The target is uroporphyrin-III methyltransferase.

Target sequence: MFRIKRVYEPRTRSDGQRFLVERLWPRGIKKEALAQDAWIKEVAPSTQLRQWFGHRVERWEPFMQRYRHELDANQDAWKPLLEAGRHGTVTLLYSARDVEHNGALVLRDYLAARAHR

Starting nanobody binder, numbered sequentially along the chain: QVQLQESGGGLVQAGGSLRLSCAASGRISNIFTIGWYRQAPGKERELVATILGRRGIYYADSVRGRFTIARDNAKNTVYLQMNSLNPEDTAVYYCNALIWDDDTDGAEPYWGQGTQVTVSS

This is the structural model for those sequences.
Amino acid sequence: MFRIKRVYEPRTRSDGQRFLVERLWPRGIKKEALAQDAWIKEVAPSTQLRQWFGHRVERWEPFMQRYRHELDANQDAWKPLLEAGRHGTVTLLYSARDVEHNGALVLRDYLAARAHR
Amino acid sequence: QVQLQESGGGLVQAGGSLRLSCAASGRISNIFTIGWYRQAPGKERELVATILGRRGIYYADSVRGRFTIARDNAKNTVYLQMNSLNPEDTAVYYCNALIWDDDTDGAEPYWGQGTQVTVSS
């Protein structure tokens, strides 16, 4: 099962394995404090795509499509996450304030679709 | 800065074994991922095996059951034990790590120079 959680929310045991899926380290969190199992930096949206999106909700639909295309072309970045999901809950950690329009949402759905057929 | 140095490559006959080593040296802080990639002639570089933080291990399907990745924290070294080698395993093998960089308050990927593995039939 794949979940998402903001990095500023507390860790719980139900999180399972915890992976940071942002390209930049979250502001205000010391490097020892996030309690992630790993940082999968390369799975995050490209710098160009992230900057182009710029939190503009009107660009959400094309952002999702472009990010899915990046994921299709970068299987080595997300296959370890898919494998981790075979062993239990995987929580994808993100820092964006908009909980309805962020890359972690797209990644969660992308991985879930590939875990189930 | 951080340097990664691979060793252990060479020529081996099909069915044989090799053990690759990757030693990290320099100013080493938190390592978020560390593992091995390979690139065969005319192909894109591909992930072979990686250690995900403290407890996760991933293997590519093409090597699962034949290769074993292990880490010796005391020596800052990661190993790739390669058994039952076949000619399709012929490639340059690269060590890769994502390591914290105090200068940027972030992490940077580091790559070794690569070590050649050639499997003859």
């Amino acid at each position: 099962m794949f979940r998402i959680k903001r990095v500023y929310e507390p860790r719980t045991r139900s999180d399972g394995q915890r992976f940071l899926v942002e390209r930049l380290w979250p502001r205000g969190i010391k490097k020892e404090a996030l309690a992630q199992d790993a940082w999968i930096k390369e799975v995050a949206p490209s710098t160009q795509l992230r900057q182009w999106f710029g939190h503009r909700v009107e660009r959400w639909e094309p952002f999702m499509q472009r990010y899915r295309h990046e994921l299709d072309a970068n299987q080595d970045a997300w296959k370890p996450l898919l494998e981790a999901g075979r062993h239990g809950t995987v929580t994808l950690l993100y820092s964006a304030r908009d909980v309805e329009h962020n890359g972690a949402l797209v990644l969660r759905d992308y991985l879930a679709a590939r875990a189930h057929r | 800065q951080v340097q990664l140095q691979e060793s252990g490559g060479g020529l081996v006959q099909a069915g044989g074994s090799l053990r690759l080593s990757c030693a990290a040296s320099g100013r080493i802080s938190n390592i978020f991922t560390i593992g091995w990639y390979r690139q065969a002639p005319g192909k894109e570089r591909e992930l072979v095996a990686t250690i995900l933080g403290r407890r996760g291990i991933y293997y590519a399907d093409s090597v699962r059951g034949r290769f074993t990745i292990a880490r010796d924290n005391a020596k800052n070294t990661v190993y790739l034990q390669m058994n039952s080698l076949n000619p399709e395993d012929t490639a340059v093998y690269y060590c890769n790590a994502l390591i914290w960089d105090d200068d940027t308050d972030g992490a940077e990927p580091y790559w070794g120079q690569g070590t050649q593995v050639t499997v003859s039939s």

All structures and outcomes here are computed predictions, not measurements.

## Variant 1: Gly56 to Leu

The binder's Gly56, in CDR2, only grazes the target's Gln17. The substitution to Leu is predicted to leave the binder gripping more tightly, and this becomes the best design so far. Leu56 packs against the target's Gln17 and Phe19, probably covering nonpolar surface that glycine, with no side chain, leaves open.

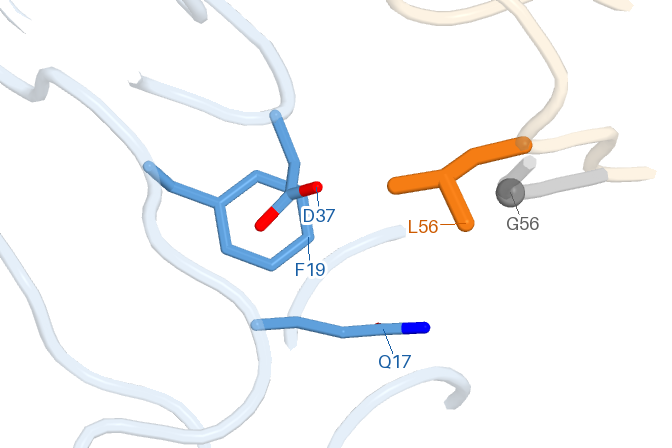
Gly56 to Leu beside the target's Gln17, Phe19 and Asp37, with the old side chain gray, the new one orange and target residues blue. The close-ups each come from a single predicted structure, whose polar contacts are dashed; the text goes by what most predictions agree on, which may be fewer bonds.

## Variant 2: Leu98 to Val

In CDR3, the binder's Leu98 rests against the target's Trp39 and Lys41. Val here probably makes a worse binder, so Leu stays. Val98 still meets Trp39 but loses Lys41, suggesting that it is too short to span both.

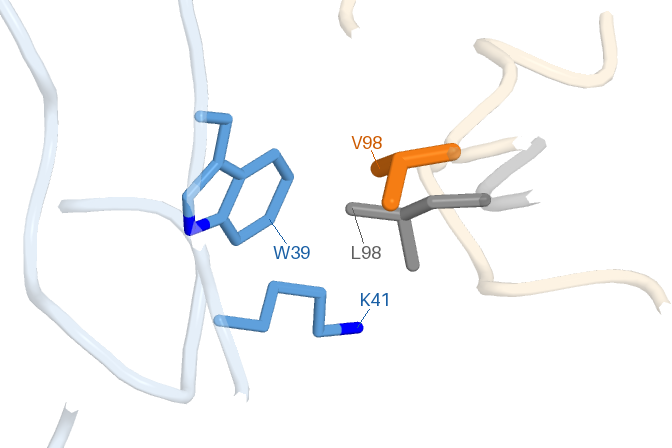
Leu98 to Val, with the target's Trp39 and Lys41.

## Variant 3: Leu56 to Phe, Ala107 to Gly

The binder's Leu56 touches the target's Gln17 and Phe19, while Ala107, in CDR3, lies against the target's Trp39 and hydrogen-bonds to Lys41 through its backbone. Predicted affinity is similar to that of the best design so far, and neither substitution is kept. Phe56 moves to the target's Glu83 and Ala84, perhaps trading one patch for another. Gly107 loses the packing but retains the hydrogen bond, which needs no side chain.

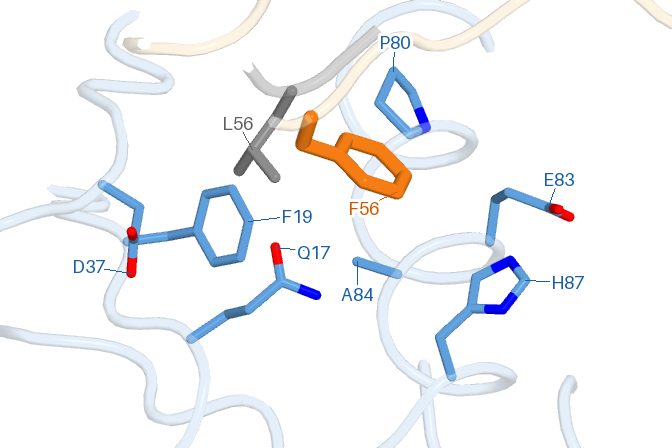
Leu56 to Phe among target residues including Gln17, Phe19, Glu83 and Ala84.

## Variant 4: Tyr58 to Glu

The binder's Tyr58, in CDR2, lies across the target's helical Lys79, Pro80 and Glu83. After the substitution, the binder is expected to hold on far more loosely, and Tyr stays. No reliable pose emerges. Losing the ring's broad packing surface is a likely cause, and a negative charge near Glu83 may add to the cost.

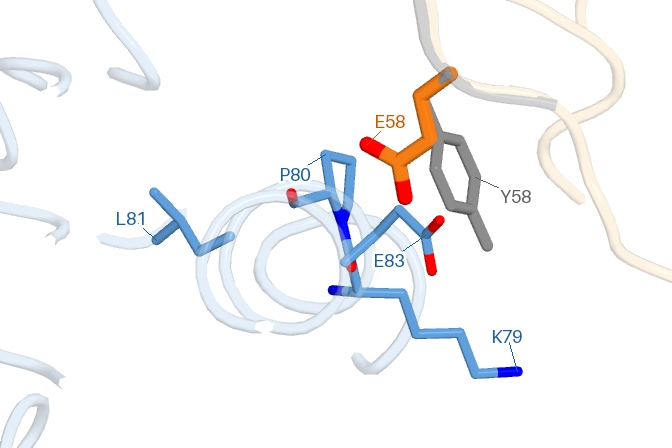
Tyr58 to Glu, overlaid on the earlier pose, with the target's Lys79, Pro80, Leu81 and Glu83.

## Variant 5: Gly53 to Asn, Leu98 to Asn

The binder's Gly53, in CDR2, brushes the target's Asp37 and Ala38, and Leu98 contacts the target's Trp39 and Lys41. Together the substitutions probably weaken binding, and both are dropped. Asn53 makes only glancing contacts, while Asn98 exchanges its packing for a hydrogen bond to the target's Glu42. That may be a poor trade, though either substitution could be responsible.

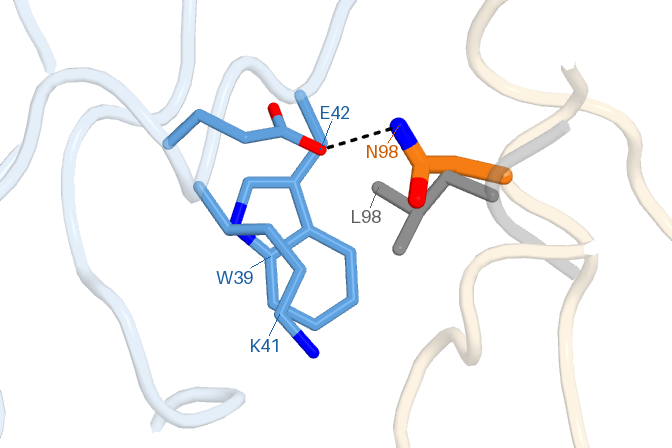
Leu98 to Asn, with the target's Trp39, Lys41 and Glu42.

## Variant 6: Ser29 to Glu

In CDR1, the binder's Ser29 hydrogen-bonds to the target's Lys31. Glu is predicted to be a neutral change and is not adopted. It forms a salt bridge with the same lysine, but surface charges are already well solvated, so pairing them may add little.

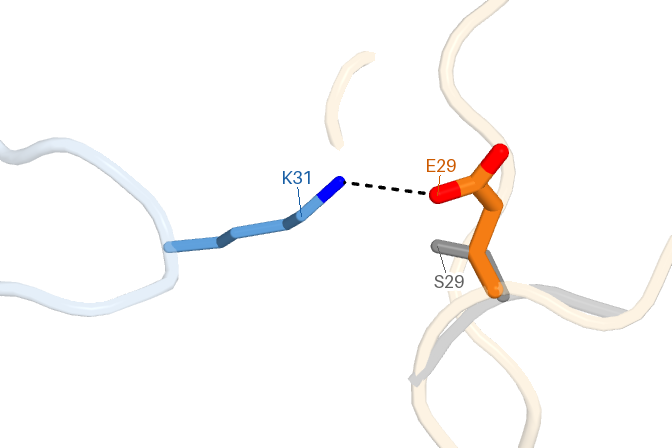
Ser29 to Glu beside the target's Lys31.

## Variant 7: Phe32 to Met, Gly53 to Phe

The binder's Phe32, in CDR1, nestles against the target's Trp25 and Trp39, while Gly53 skims the target's Asp37 and Ala38. Predicted affinity is far lower, and the pair is discarded. The binder has no dependable placement. Met may be a poor replacement for an aromatic ring, or Phe53 may crowd the target's loop; this variant cannot separate the two.

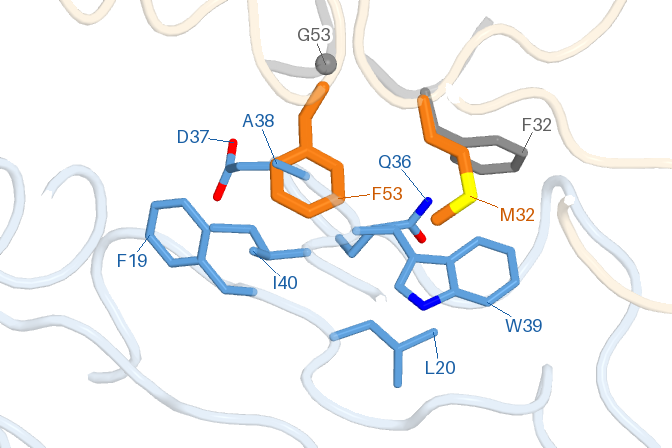
Gly53 to Phe and Phe32 to Met, overlaid on the earlier pose, near target residues including Phe19, Asp37, Ala38 and Trp39.

## Variant 8: Ile28 to Val, Ala107 to Gly

The binder's Ile28, in CDR1, has no lasting target contact, whereas Ala107 touches the target's Trp39 and bonds to Lys41. After both substitutions, the modelled grip is about as tight, and neither is retained. Val28 also stays clear of the target, and Gly107 again preserves the backbone hydrogen bond. The alanine's methyl group seems dispensable.

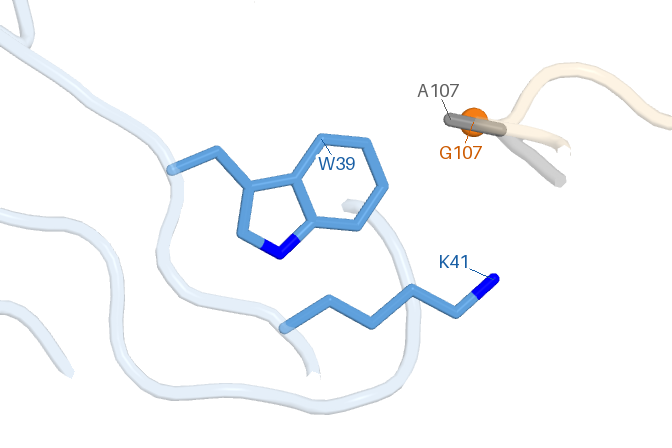
Ala107 to Gly, with the target's Trp39 and Lys41.

## Variant 9: Asn30 to Ile, Thr104 to Ile

The binder's Asn30, in CDR1, hydrogen-bonds to and leans on the target's Lys31; Thr104, in CDR3, has no regular partner. The substitutions probably tighten binding, and both enter the best design so far.

Ile30 packs against the target's Lys31 and Ala35, while Ile104 still makes no consistent contact. Elsewhere, the binder's Leu47 and Leu52 gain contacts with the target's Pro80 and Phe19, respectively, while the binder's Ser29, Leu56 and Trp100 each lose one. Nonpolar packing against Ala35 and the lysine's hydrocarbon stem is a plausible explanation, but neither substitution is tested alone.

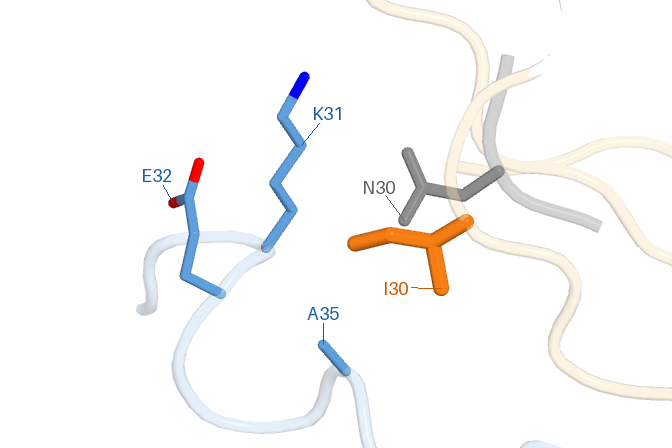
Asn30 to Ile, with the target's Lys31, Glu32 and Ala35.

## Variant 10: Trp100 to Gly, Gly106 to Asp

In CDR3, the binder's Trp100 presses against the target's Trp25 and Lys31, and Gly106 passes lightly by the target's Trp25 and Trp39. This is probably a much worse binder and is set aside. Neither new residue holds a contact, the pose shifts, and the binder's Ile30 and Phe32 lose packing partners. Removing the large indole could explain this, as could bringing a charge toward the tryptophans.

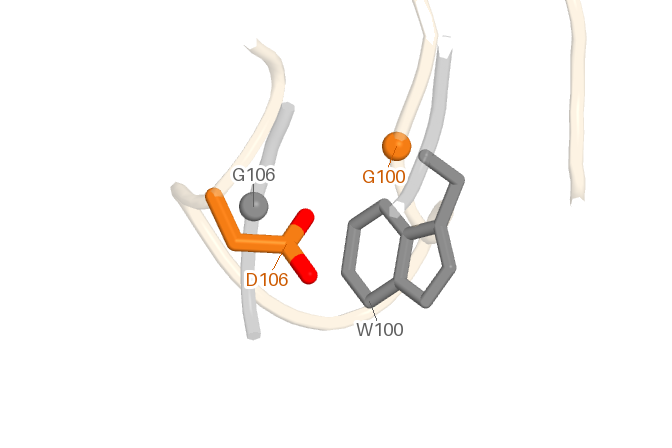
Trp100 to Gly and Gly106 to Asp, with the old binder overlaid on the new pose and no target residue near enough to draw.

## Variant 11: Leu56 to Phe, Asp102 to Gly

The binder's Leu56 now rests on the target's Phe19, and Asp102, in CDR3, forms a salt bridge with the target's Lys31. Predicted affinity is lower, so both original residues stay. Phe56 reaches the target's Gln17, Glu83, Ala84 and His87, but Gly102 loses touch. The missing salt bridge, or a floppier loop, may be the cost.

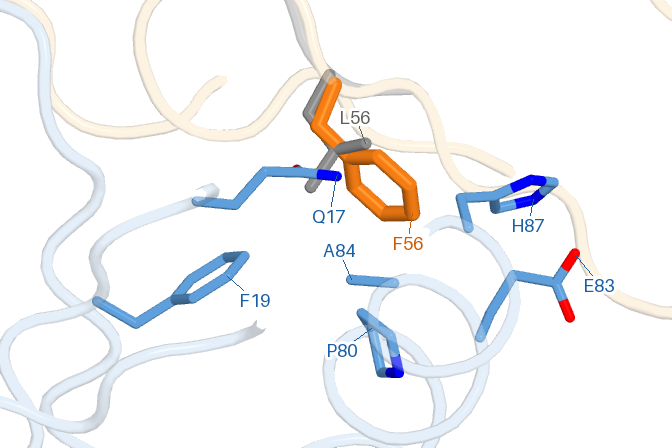
Leu56 to Phe near target residues including Gln17, Glu83, Ala84 and His87.

## Variant 12: Tyr58 to Gln

The binder's Tyr58 covers the target's Lys79, Pro80 and Glu83. With Gln there, the predicted hold is far looser, and Tyr remains. Gln58 keeps Pro80 and hydrogen-bonds to the backbone of the target's Asp76, but the pose shifts and the binder's framework Leu47 loses its bond to Asp76 and its packing on Pro80. Since Gln is uncharged, the missing ring is the simplest explanation for both this result and that with Glu.

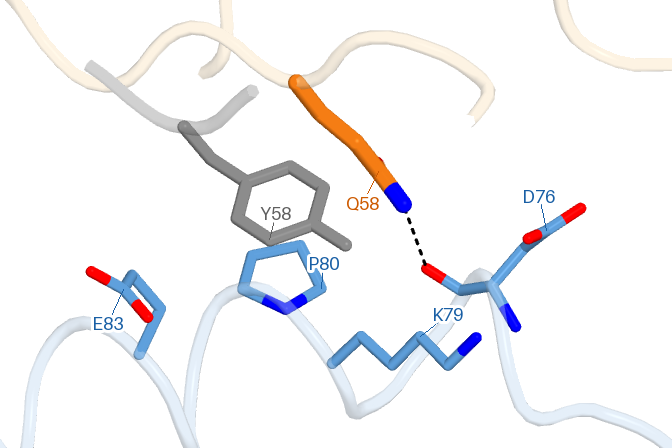
Tyr58 to Gln, with the target's Asp76, Lys79, Pro80 and Glu83.

## Variant 13: Leu56 to Phe

The binder's Leu56, which contacts the target's Phe19, is now replaced on its own. Binding is probably just as tight, and Leu stays. Phe56 settles against the target's Gln17, Glu83 and Ala84, apparently an even exchange. This points to Asp102 to Gly as the source of the loss in variant 11.

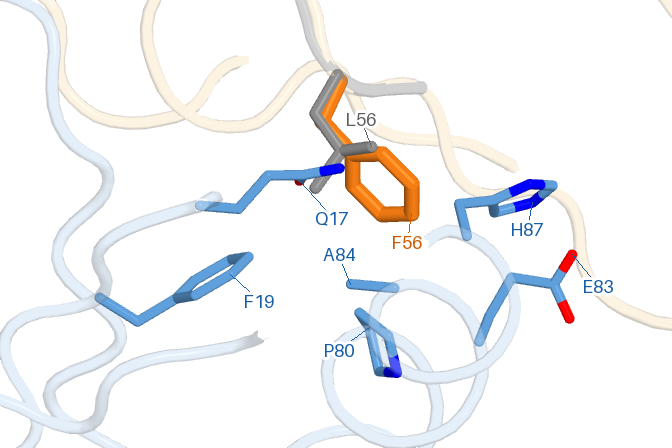
Leu56 to Phe with target residues including Gln17, Phe19, Glu83 and Ala84.

## Variant 14: Leu52 to Lys, Leu98 to His

The binder's Leu52, in CDR2, sits against the target's Phe19, Ile40 and Pro80, and Leu98 against the target's Trp39 and Lys41. The result is probably a far worse binder and is not kept. Its pose is uncertain. Burying a lysine's charge among nonpolar groups should be costly, but the polar His98 may also contribute.

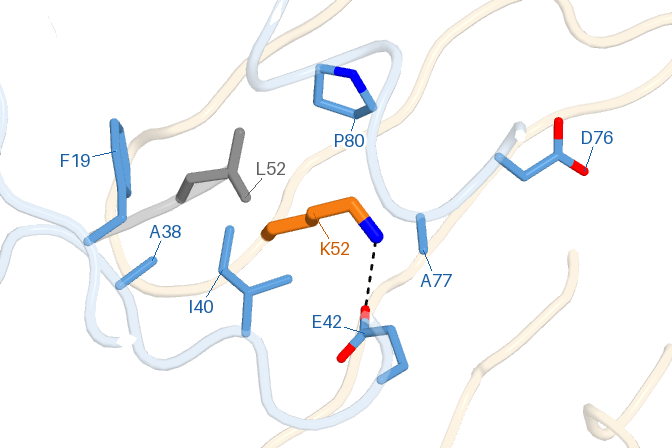
Leu52 to Lys among target residues including Phe19, Ile40 and Pro80.

## Variant 15: Thr33 to Ala

In CDR1, the binder's Thr33 has only marginal contact with the target's Trp39. Computed affinity is similar with Ala, and Thr is retained. Ala33 is equally marginal, suggesting that the threonine contributes little.

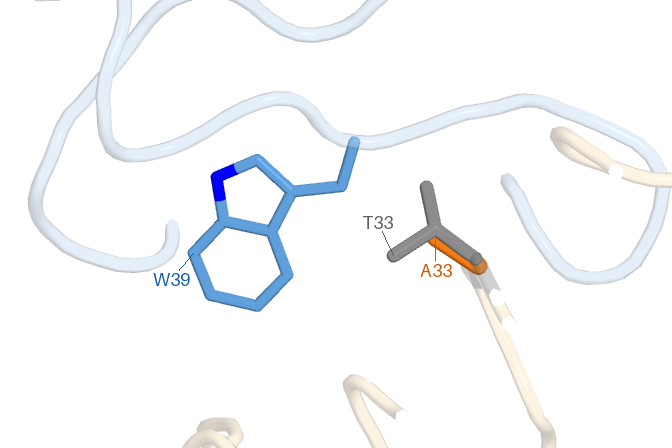
Thr33 to Ala beside the target's Trp39.

## Variant 16: Tyr58 to Phe, Asp105 to Ser

The binder's Tyr58 spans the target's Lys79, Pro80 and Glu83, while Asp105, in CDR3, grazes the target's Trp25. After these substitutions, the binder is predicted to hold about as tightly, and neither is adopted. Phe58 keeps all three partners and Ser105 stays peripheral. Position 58 thus appears to need the ring rather than the hydroxyl.

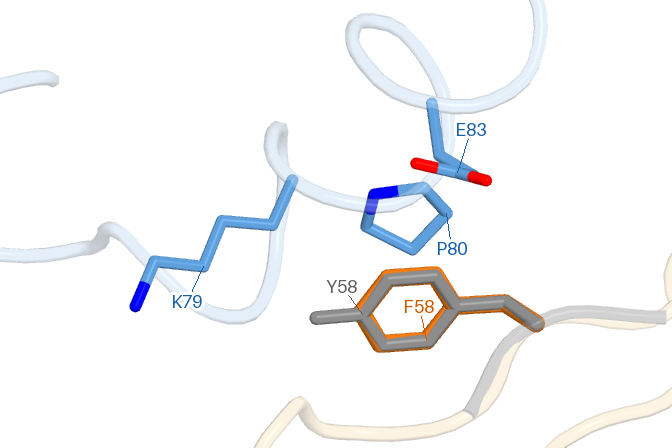
Tyr58 to Phe, with the target's Lys79, Pro80 and Glu83.

## Variant 17: Asp105 to Met

The binder's Asp105 just reaches the target's Trp25. Met probably leaves binding unchanged, so Asp stays. Met105 makes the same faint contact, and its hydrophobicity presumably gains nothing without a surface to bury against.

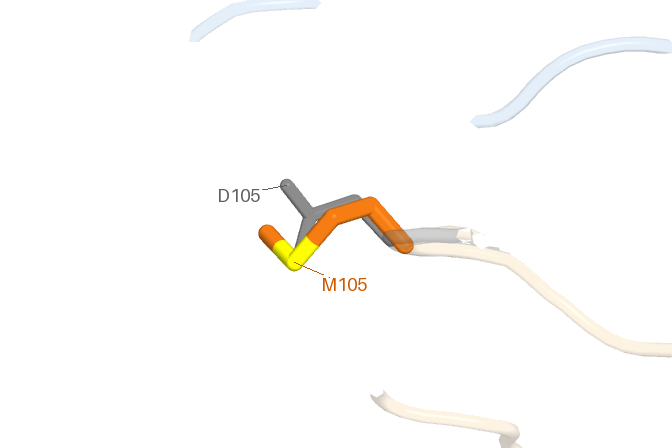
Asp105 to Met, with no target residue near enough to draw.

## Variant 18: Phe32 to Pro

The binder's Phe32 contacts the target's Trp25 and Trp39. Pro is predicted to make a much worse binder, and Phe remains. Pro32 holds neither tryptophan, and the salt bridge from the binder's framework Arg64 to the target's Glu83 also disappears. Lost aromatic packing is the likely reason, possibly compounded by proline's constraint on the backbone.

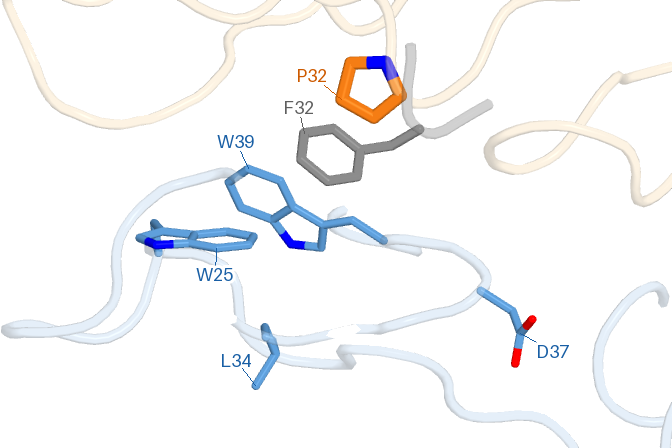
Phe32 to Pro, with the target's Trp25, Leu34, Asp37 and Trp39.

## Variant 19: Gly53 to Ser, Leu98 to Arg

The binder's Gly53 skims the target's Gln36, Asp37 and Ala38, and Leu98 lies against the target's Trp39 and Lys41. Predicted affinity is far lower, and neither substitution is kept. The binder adopts a different pose: Ser53 has no stable contact, while Arg98 forms a salt bridge with the target's Glu42, hydrogen-bonds to Asn74 and touches Asp76. These new contacts apparently cannot replace the original fit, though the blame cannot be assigned to one substitution.

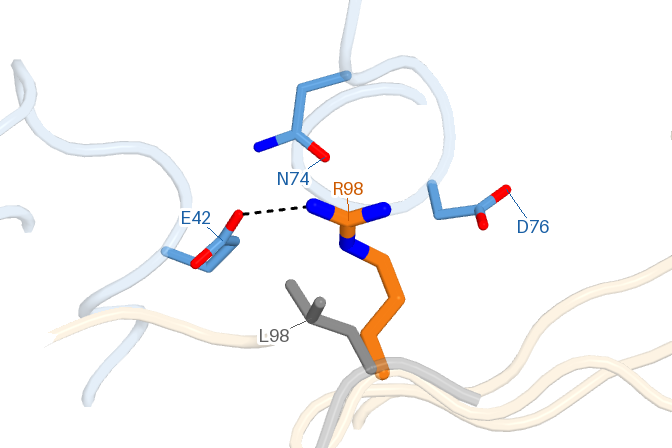
Leu98 to Arg, with the old binder overlaid on the new pose, beside the target's Glu42, Asn74 and Asp76.

## What the predictions favor

The best design overall is variant 9, carrying Asn30 to Ile, Gly56 to Leu and Thr104 to Ile. It has a confidently modelled interface and is predicted to bind far better than the starting nanobody.

Final sequence: QVQLQESGGGLVQAGGSLRLSCAASGRISIIFTIGWYRQAPGKERELVATILGRRLIYYADSVRGRFTIARDNAKNTVYLQMNSLNPEDTAVYYCNALIWDDDIDGAEPYWGQGTQVTVSS

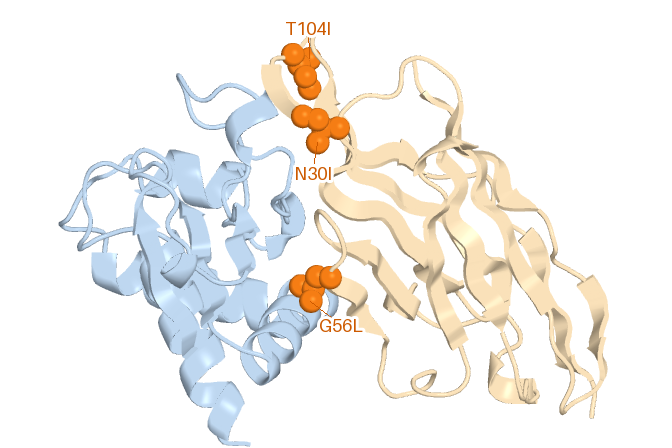
The final complex, with the target pale blue, the binder pale orange and the side chains changed from the start as orange spheres.

The predictions favor nonpolar packing on two target regions. Around the target's Trp25, Lys31, Trp39 and Lys41, they favor an aromatic ring at binder position 32, Leu at 98 and probably Trp at 100. Asp102 appears useful opposite Lys31, and Ile30 may help. Across the target's Phe19 and the helix bearing Pro80, they favor Tyr or Phe at binder position 58, Leu or Phe at 56 and probably Leu at 52.

Binder positions 28, 29, 33, 105 and 107 tolerate the substitutions tried, without predicted gain. Every variant replacing Gly53 fares worse, but always alongside another substitution, so keeping glycine is only a precaution. Above all, the predictions argue against shrinking the central hydrophobic side chains or exchanging them for polar or charged ones, even when that brings a new hydrogen bond or salt bridge.